The target is a hybrid signal transduction histidine kinase and diguanylate cyclase/phosphodiesterase from Alcanivoracaceae.

Target sequence: MSRQEAVDLAVIQELKEVMGADFPRLVVSFVKDGEQRLRAIQGGLVAADVEVVRQQAHSFKGSSGNLGAVRVSALCLEMESAARDGDLAVAASLFDPLREAFESARMRLESL

Starting nanobody, numbered sequentially along the chain: QVQLVESGGGLVQPGGRLRLSCAASGFTSPIALMQWYRQSPGTERELVAAIFSINGFTDYGDSVKGRFTISRDNAKTTVYLEMNSLKPEDTATYYCSAKAGREDYWGRGTQVTVSS

Predicted structure:
């Protein structure tokens, strides 16, 4: 597993400077999106729907990476790869770590 | 020179549809955020919709959720506002706004009037 921090503070500081007063709105949008993605991934895992898991992990990887949530992005990459290979057991094993990484990123983003 | 040019406003019946466009040109810094605001006489400007360039996320004012949709073209130089199920309270001047290089830019606005 990666030793990555939950967030890349350099990326986040740049976003805060560019966005100014709009940065909290960006954080709210990320949190809403992440909660939806986690629900969809969980649903896909329960339904054994590898394509849903792959698609959601792929999208979440991109959005989280762009926002500096680097551990979320890294775990999404692993989950996407497992789902692409049809390995639902490995994908499912990544769900709790992914949820924890998201909560950690959320707490950091909301405290800034 | 930086320009934000709105178009597509007009007079429409209640329940009608309009599509606003905002064309951005002359920016030397990447645009991080594009937004639509509106203002009626005697009121403060109100956020209508936003699209964040860094991640494509959108946000909407409570009064327009489910009726309005913000989007942008592939070149990310034009932003649109699809306005459905228009109501008299949507009557306002609609302004395009962009955040780039830590500066806020505003267009001149386009009038939308929803009336019988």
């Amino acid at each position: 597993m990666s030793r990555q921090e939950a967030v890349d503070l350099a990326v986040i500081q740049e976003l805060k400077e560019v966005m100014g007063a709009d940065f909290p709105r960006l954080v709210v949008s990320f949190v809403k999106d992440g909660e939806q993605r986690l629900r969809a991934i969980q649903g896909g895992l329960v339904a054994a729907d590898v394509e849903v898991v792959r698609q959601q992990a792929h999208s979440f990887k991109g959005s989280s990476g762009n926002l500096g949530a680097v551990r979320v992005s890294a775990l999404c990459l692993e989950m996407e790869s497992a789902a692409r290979d049809g390995d639902l057991a490995v994908a499912a094993s990544l769900f709790d770590p992914l949820r924890e990484a998201f909560e950690s990123a959320r707490m950091r983003l909301e405290s800034l | 020179q930086v320009q934000l040019v709105e178009s597509g406003g007009g007079l429409v019946q209640p329940g009608g549809r309009l599509r606003l466009s905002c064309a951005a040109s002359g920016f030397t810094s990447p645009i991080a955020l594009m937004q639509w605001y509106r203002q009626s006489p005697g009121t403060e400007r109100e956020l209508v919709a936003a699209i964040f360039s860094i991640n494509g996320f959108t946000d909407y004012g409570d009064s327009v959720k489910g009726r309005f949709t913000i989007s942008r073209d592939n070149a990310k130089t034009t932003v649109y506002l699809e306005m459905n199920s228009l109501k008299p309270e949507d009557t306002a001047t609609y302004y395009c706004s962009a955040k780039a290089g830590r500066e806020d830019y505003w267009g001149r606005g386009t009038q939308v009037t929803v009336s019988s």

All structures and binding effects here are computed predictions, not measurements.

Step 1 edits the binder with T58→R/D59→T/R102→H. In CDR2, T58 and D59 graze target S29, and D59 also target R25; in CDR3, R102 forms a salt bridge with target E17. With these edits applied, binding is predicted to be much reduced, and the starting design remains the parent. No reliable pose emerges to show which edit is responsible.

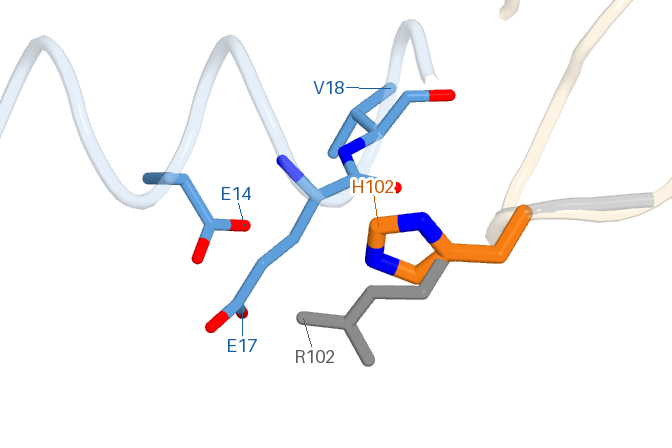
R102→H overlaid on the parent's pose near target E14, E17 and V18, with the old side chain gray, the new orange and target residues blue. Dashes in these pictures mark polar contacts in a single prediction; the description keeps to bonds found in a majority of the models.

Step 2 is N55→P/D59→E/E103→R. N55 brushes target L26, N66 and L67, D59 grazes target R25 and S29, and E103 has no lasting contact. Placed in the parent, the edits shift predicted binding favorably and are carried forward. E59 forms a salt bridge with target R25, plausibly through its longer reach, though its contribution is not isolated. Binder T58 gains a backbone hydrogen bond to target S29, while binder I54 loses its own to target N66.

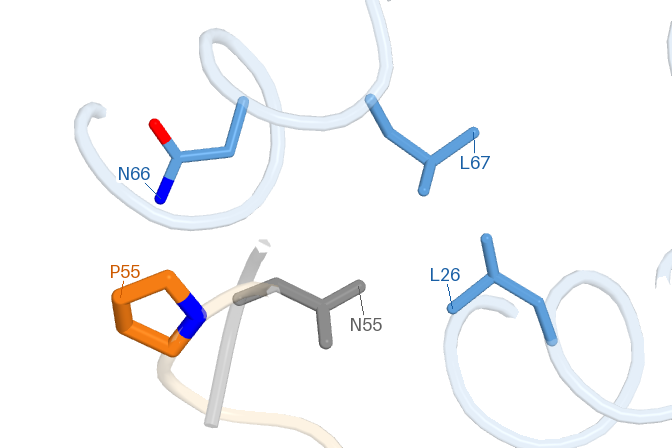
N55→P beside target L26, N66 and L67.

Step 3 is A32→L/R102→S. A32, in CDR1, just reaches target V18 and M19, and R102 now only skims target E17. The short version: better predicted binding, and a new parent. L32 packs against target V18 and M19, while S102 stays peripheral. Better cover of this hydrophobic patch may explain the gain, although either edit could contribute.

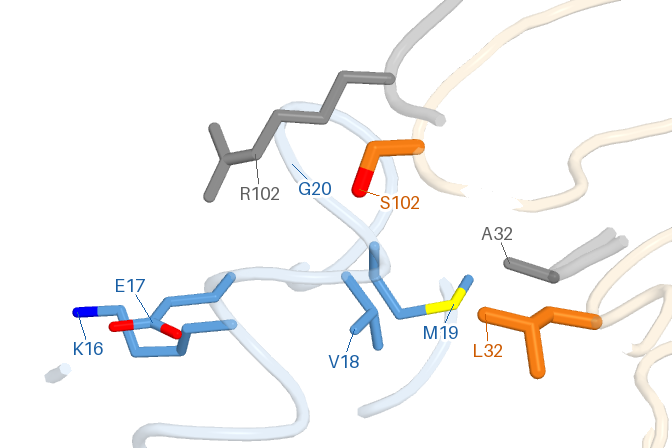
A32→L/R102→S with target E17, V18 and M19.

Step 4 is A50→Y/F52→S/K99→H. In CDR2, A50 grazes target R25, and F52 rests against target M19, R25, L26 and S29. In CDR3, K99 lies against target M19 and D22, pairing with the latter's charge. With these applied, binding is expected to fall sharply. The pose is unresolved; losing the aromatic ring, weakening the charge or crowding position 50 could each matter.

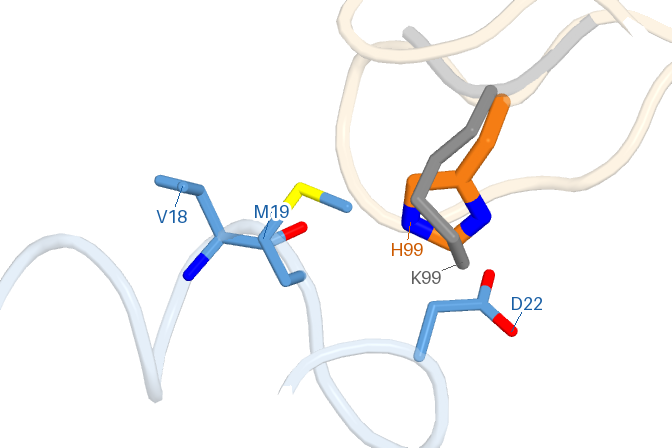
K99→H overlaid on the parent's pose near target V18, M19 and D22.

Step 5 is F57→L, replacing a CDR2 ring that contacts target L26, S29, F30, D33 and S63. This edit shifts predicted binding favorably and joins the parent. L57 keeps target S29, F30 and D33, while binder I54 gains packing against target L26 and L67. The smaller side chain may let the loop settle better against the helices.

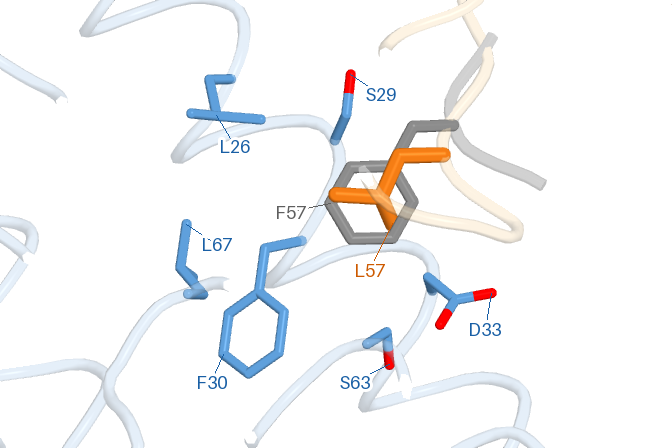
F57→L among target L26, S29, F30, D33 and S63.

Step 6 is L33→S/I54→V/P55→V. L33, in CDR1, sits against target M19 and D22, and I54 against target L26, S63, N66 and L67; P55 skims target S63 and N66. In short: far worse predicted binding. There is no dependable pose, but shrinking L33 and I54 plausibly removes useful hydrophobic surface.

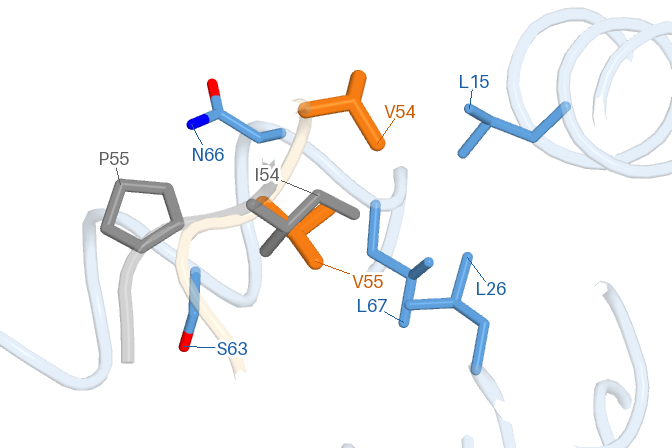
I54→V/P55→V near target L26, S63, N66 and L67.

Step 7 is K99→Q/D104→S. K99 packs against target M19 and pairs with target D22, while D104 holds a like charge near that aspartate. With both applied, binding is predicted to be greatly reduced. No pose can be trusted, but losing the salt bridge may outweigh any relief from repulsion.

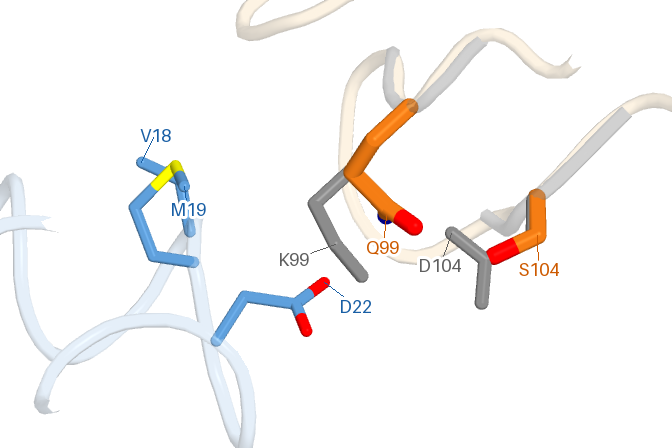
K99→Q/D104→S overlaid on the parent's pose near target M19 and D22.

Step 8 is F52→S/T58→L. F52 covers target M19, R25, L26 and S29, whereas T58 only brushes target S29. Placed in the parent, the pair shifts predicted binding very unfavorably. The binder's placement is uncertain. Serine's inability to fill the ring's space is the likelier cause, though T58→L may contribute.

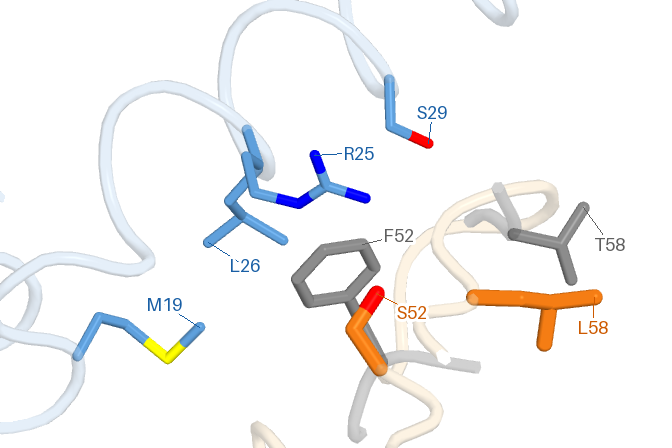
F52→S/T58→L with target M19, R25, L26 and S29.

Step 9 is I54→V/P55→N/S102→R. I54 nestles among target L26, S63, N66 and L67, with P55 at the edge; S102 grazes target E17 and V18. The short version: binding is expected to be much worse. Yet V54 contacts target L15, L26 and N66, regaining the backbone hydrogen bond, N55 meets target S63, and R102 pairs with target E17. These contacts do not readily explain the loss.

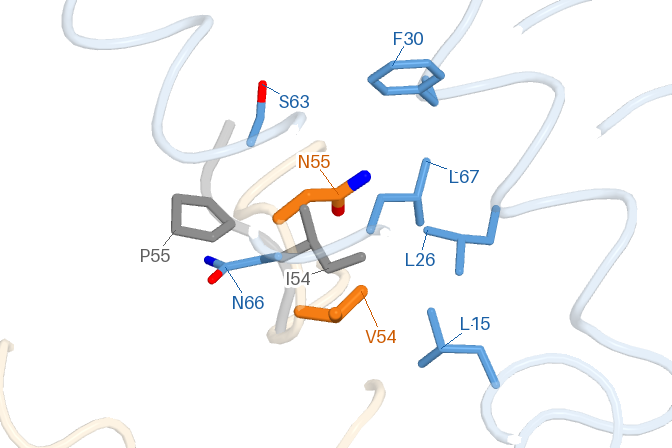
I54→V/P55→N among target L15, L26, S63, N66 and L67.

Step 10 is L32→P/P55→L. L32 covers target V18 and M19, and P55 lightly touches target S63 and N66. With these applied, computed binding drops steeply. P32 keeps only target V18. L55 packs against target L26, F30 and L67, but binder I54 loses packing with target L26, S63 and N66. The leucine may displace its neighbor, and proline may distort CDR1.

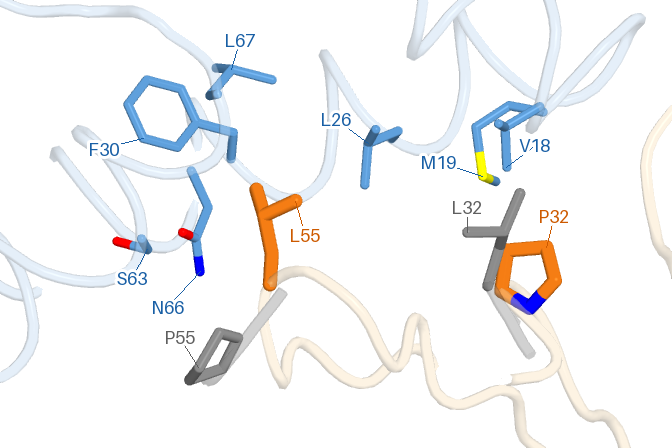
L32→P/P55→L with target V18, M19, L26, F30 and L67.

Step 11 is F52→Y/L57→P/K99→F. F52 contacts target M19, R25, L26 and S29; L57 meets target S29, F30 and D33; K99 engages target M19 and D22. The edits shift predicted binding strongly for the worse. With no clear pose, a buried hydroxyl, a constrained backbone and a missing charge all remain possible causes.

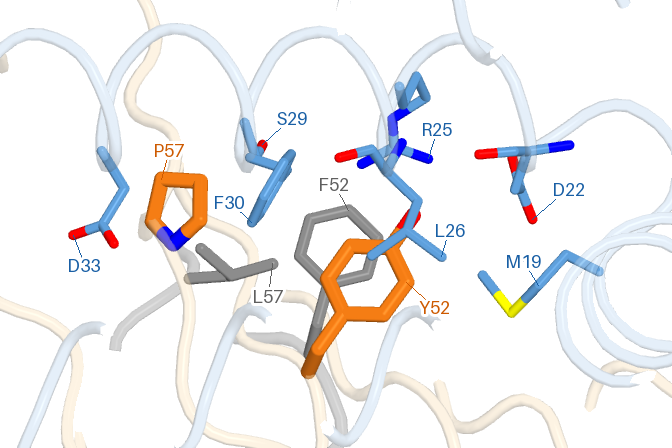
F52→Y/L57→P overlaid on the parent's pose near target M19, R25, L26, S29 and F30.

Step 12 is F52→G/E59→R/K99→F. F52 occupies the patch around target L26, while E59 and K99 form salt bridges with target R25 and D22, respectively. In brief: far worse predicted binding. No reliable complex emerges, perhaps because glycine leaves a gap and neither replacement can preserve its salt bridge.

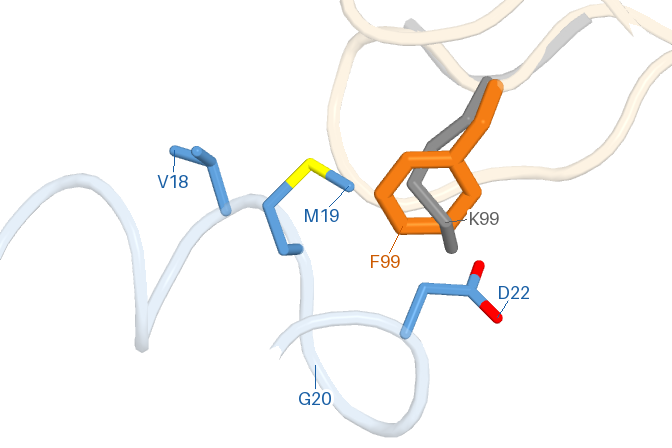
K99→F overlaid on the parent's pose near target V18, M19 and D22.

Step 13 is K99→R, replacing the lysine that lies against target M19 and D22 and pairs with the latter. With it applied, binding is predicted to be much weaker. R99 retains the salt bridge but loses the packing. Positive charge alone seems insufficient: arginine's broad, flat tip may fit poorly where lysine's slender chain fits well.

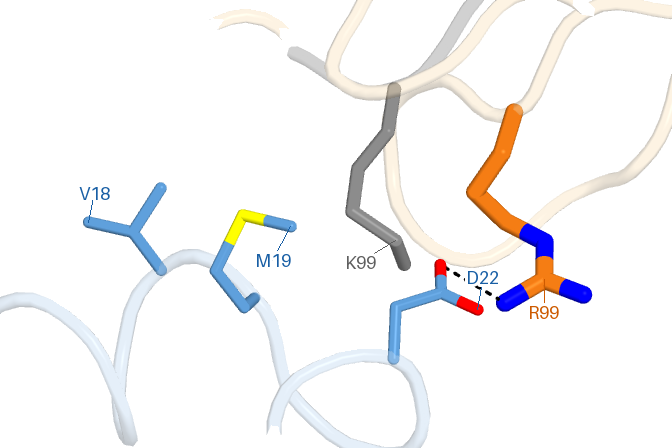
K99→R beside target V18, M19 and D22.

Step 14 is T58→Y/D104→K. T58 skims target S29, and D104 sits near the similarly charged target D22. Placed in the parent, these shift predicted binding very unfavorably. The charge reversal looks attractive on paper, but without a trustworthy pose its effect cannot be separated from tyrosine's bulk.

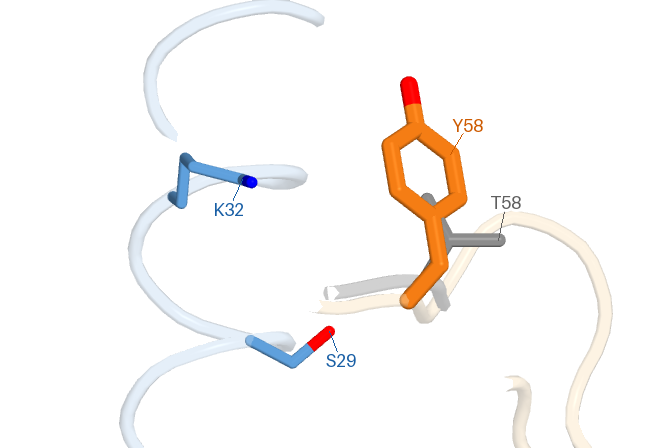
T58→Y beside target S29 and K32.

Step 15 is F52→L/G56→D/S102→G. F52 rests on target M19, R25, L26 and S29; G56 brushes target D33, and S102 target E17 and V18. The short version: predicted binding is much weaker. The pose is undetermined. Leucine may cover less than the ring, and the new aspartate may repel target D33.

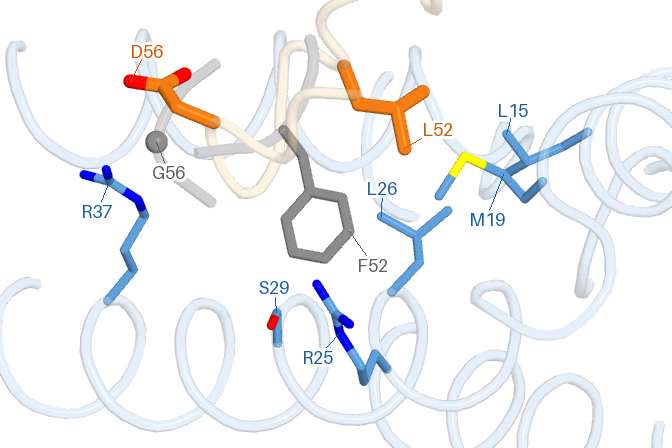
F52→L/G56→D with target M19, R25, L26, S29 and R37.

Step 16 is P55→D, at a proline that only grazes target S63 and N66. With it applied, binding is expected to be far weaker, and no dependable pose results. Since proline contributes so little contact, the cost may come from a looser loop or from placing charge beside a hydrophobic patch.

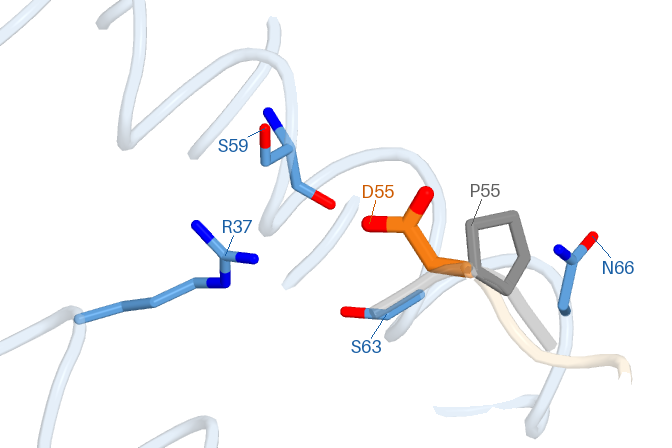
P55→D near target R37, S59, S63 and N66.

The best design is the parent produced in step 5. It carries A32→L/N55→P/F57→L/D59→E/R102→S/E103→R and is predicted to bind far better than the start.

Final sequence: QVQLVESGGGLVQPGGRLRLSCAASGFTSPILLMQWYRQSPGTERELVAAIFSIPGLTEYGDSVKGRFTISRDNAKTTVYLEMNSLKPEDTATYYCSAKAGSRDYWGRGTQVTVSS

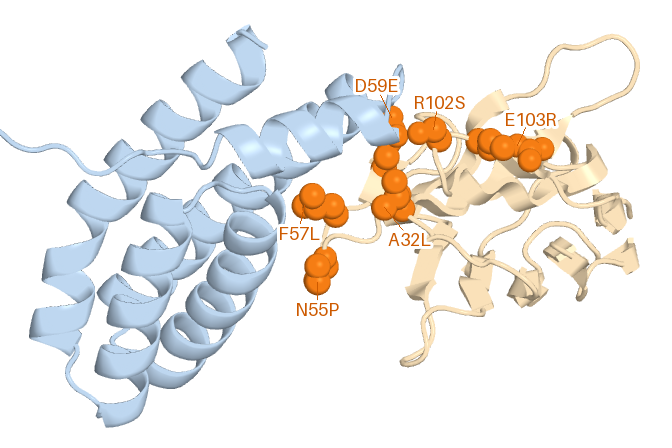
The whole final complex, with the target pale blue, the binder pale orange and side chains that differ from the start as orange spheres.

The predictions favor a binder that lays well-fitted hydrophobic side chains along this target's helices. Binder L32 and L33 cover the region around target M19, F52 spans target M19, R25, L26 and S29, and I54 reaches target L26 and L67. At binder position 57, leucine is preferred to phenylalanine, the only gain traced to a single edit. On the polar side, the favored binder offers Q35 for a hydrogen bond and E59 for a salt bridge to target R25, and K99 to both pack against and pair with target D22.

The predictions argue most directly against arginine at binder position 99 and aspartate in place of binder P55. Replacing binder F52, shrinking I54, enlarging T58 or removing the negative charge of D104 also looks risky, though each is tested only alongside other edits. Charge pairing appears most useful when the surrounding packing is preserved.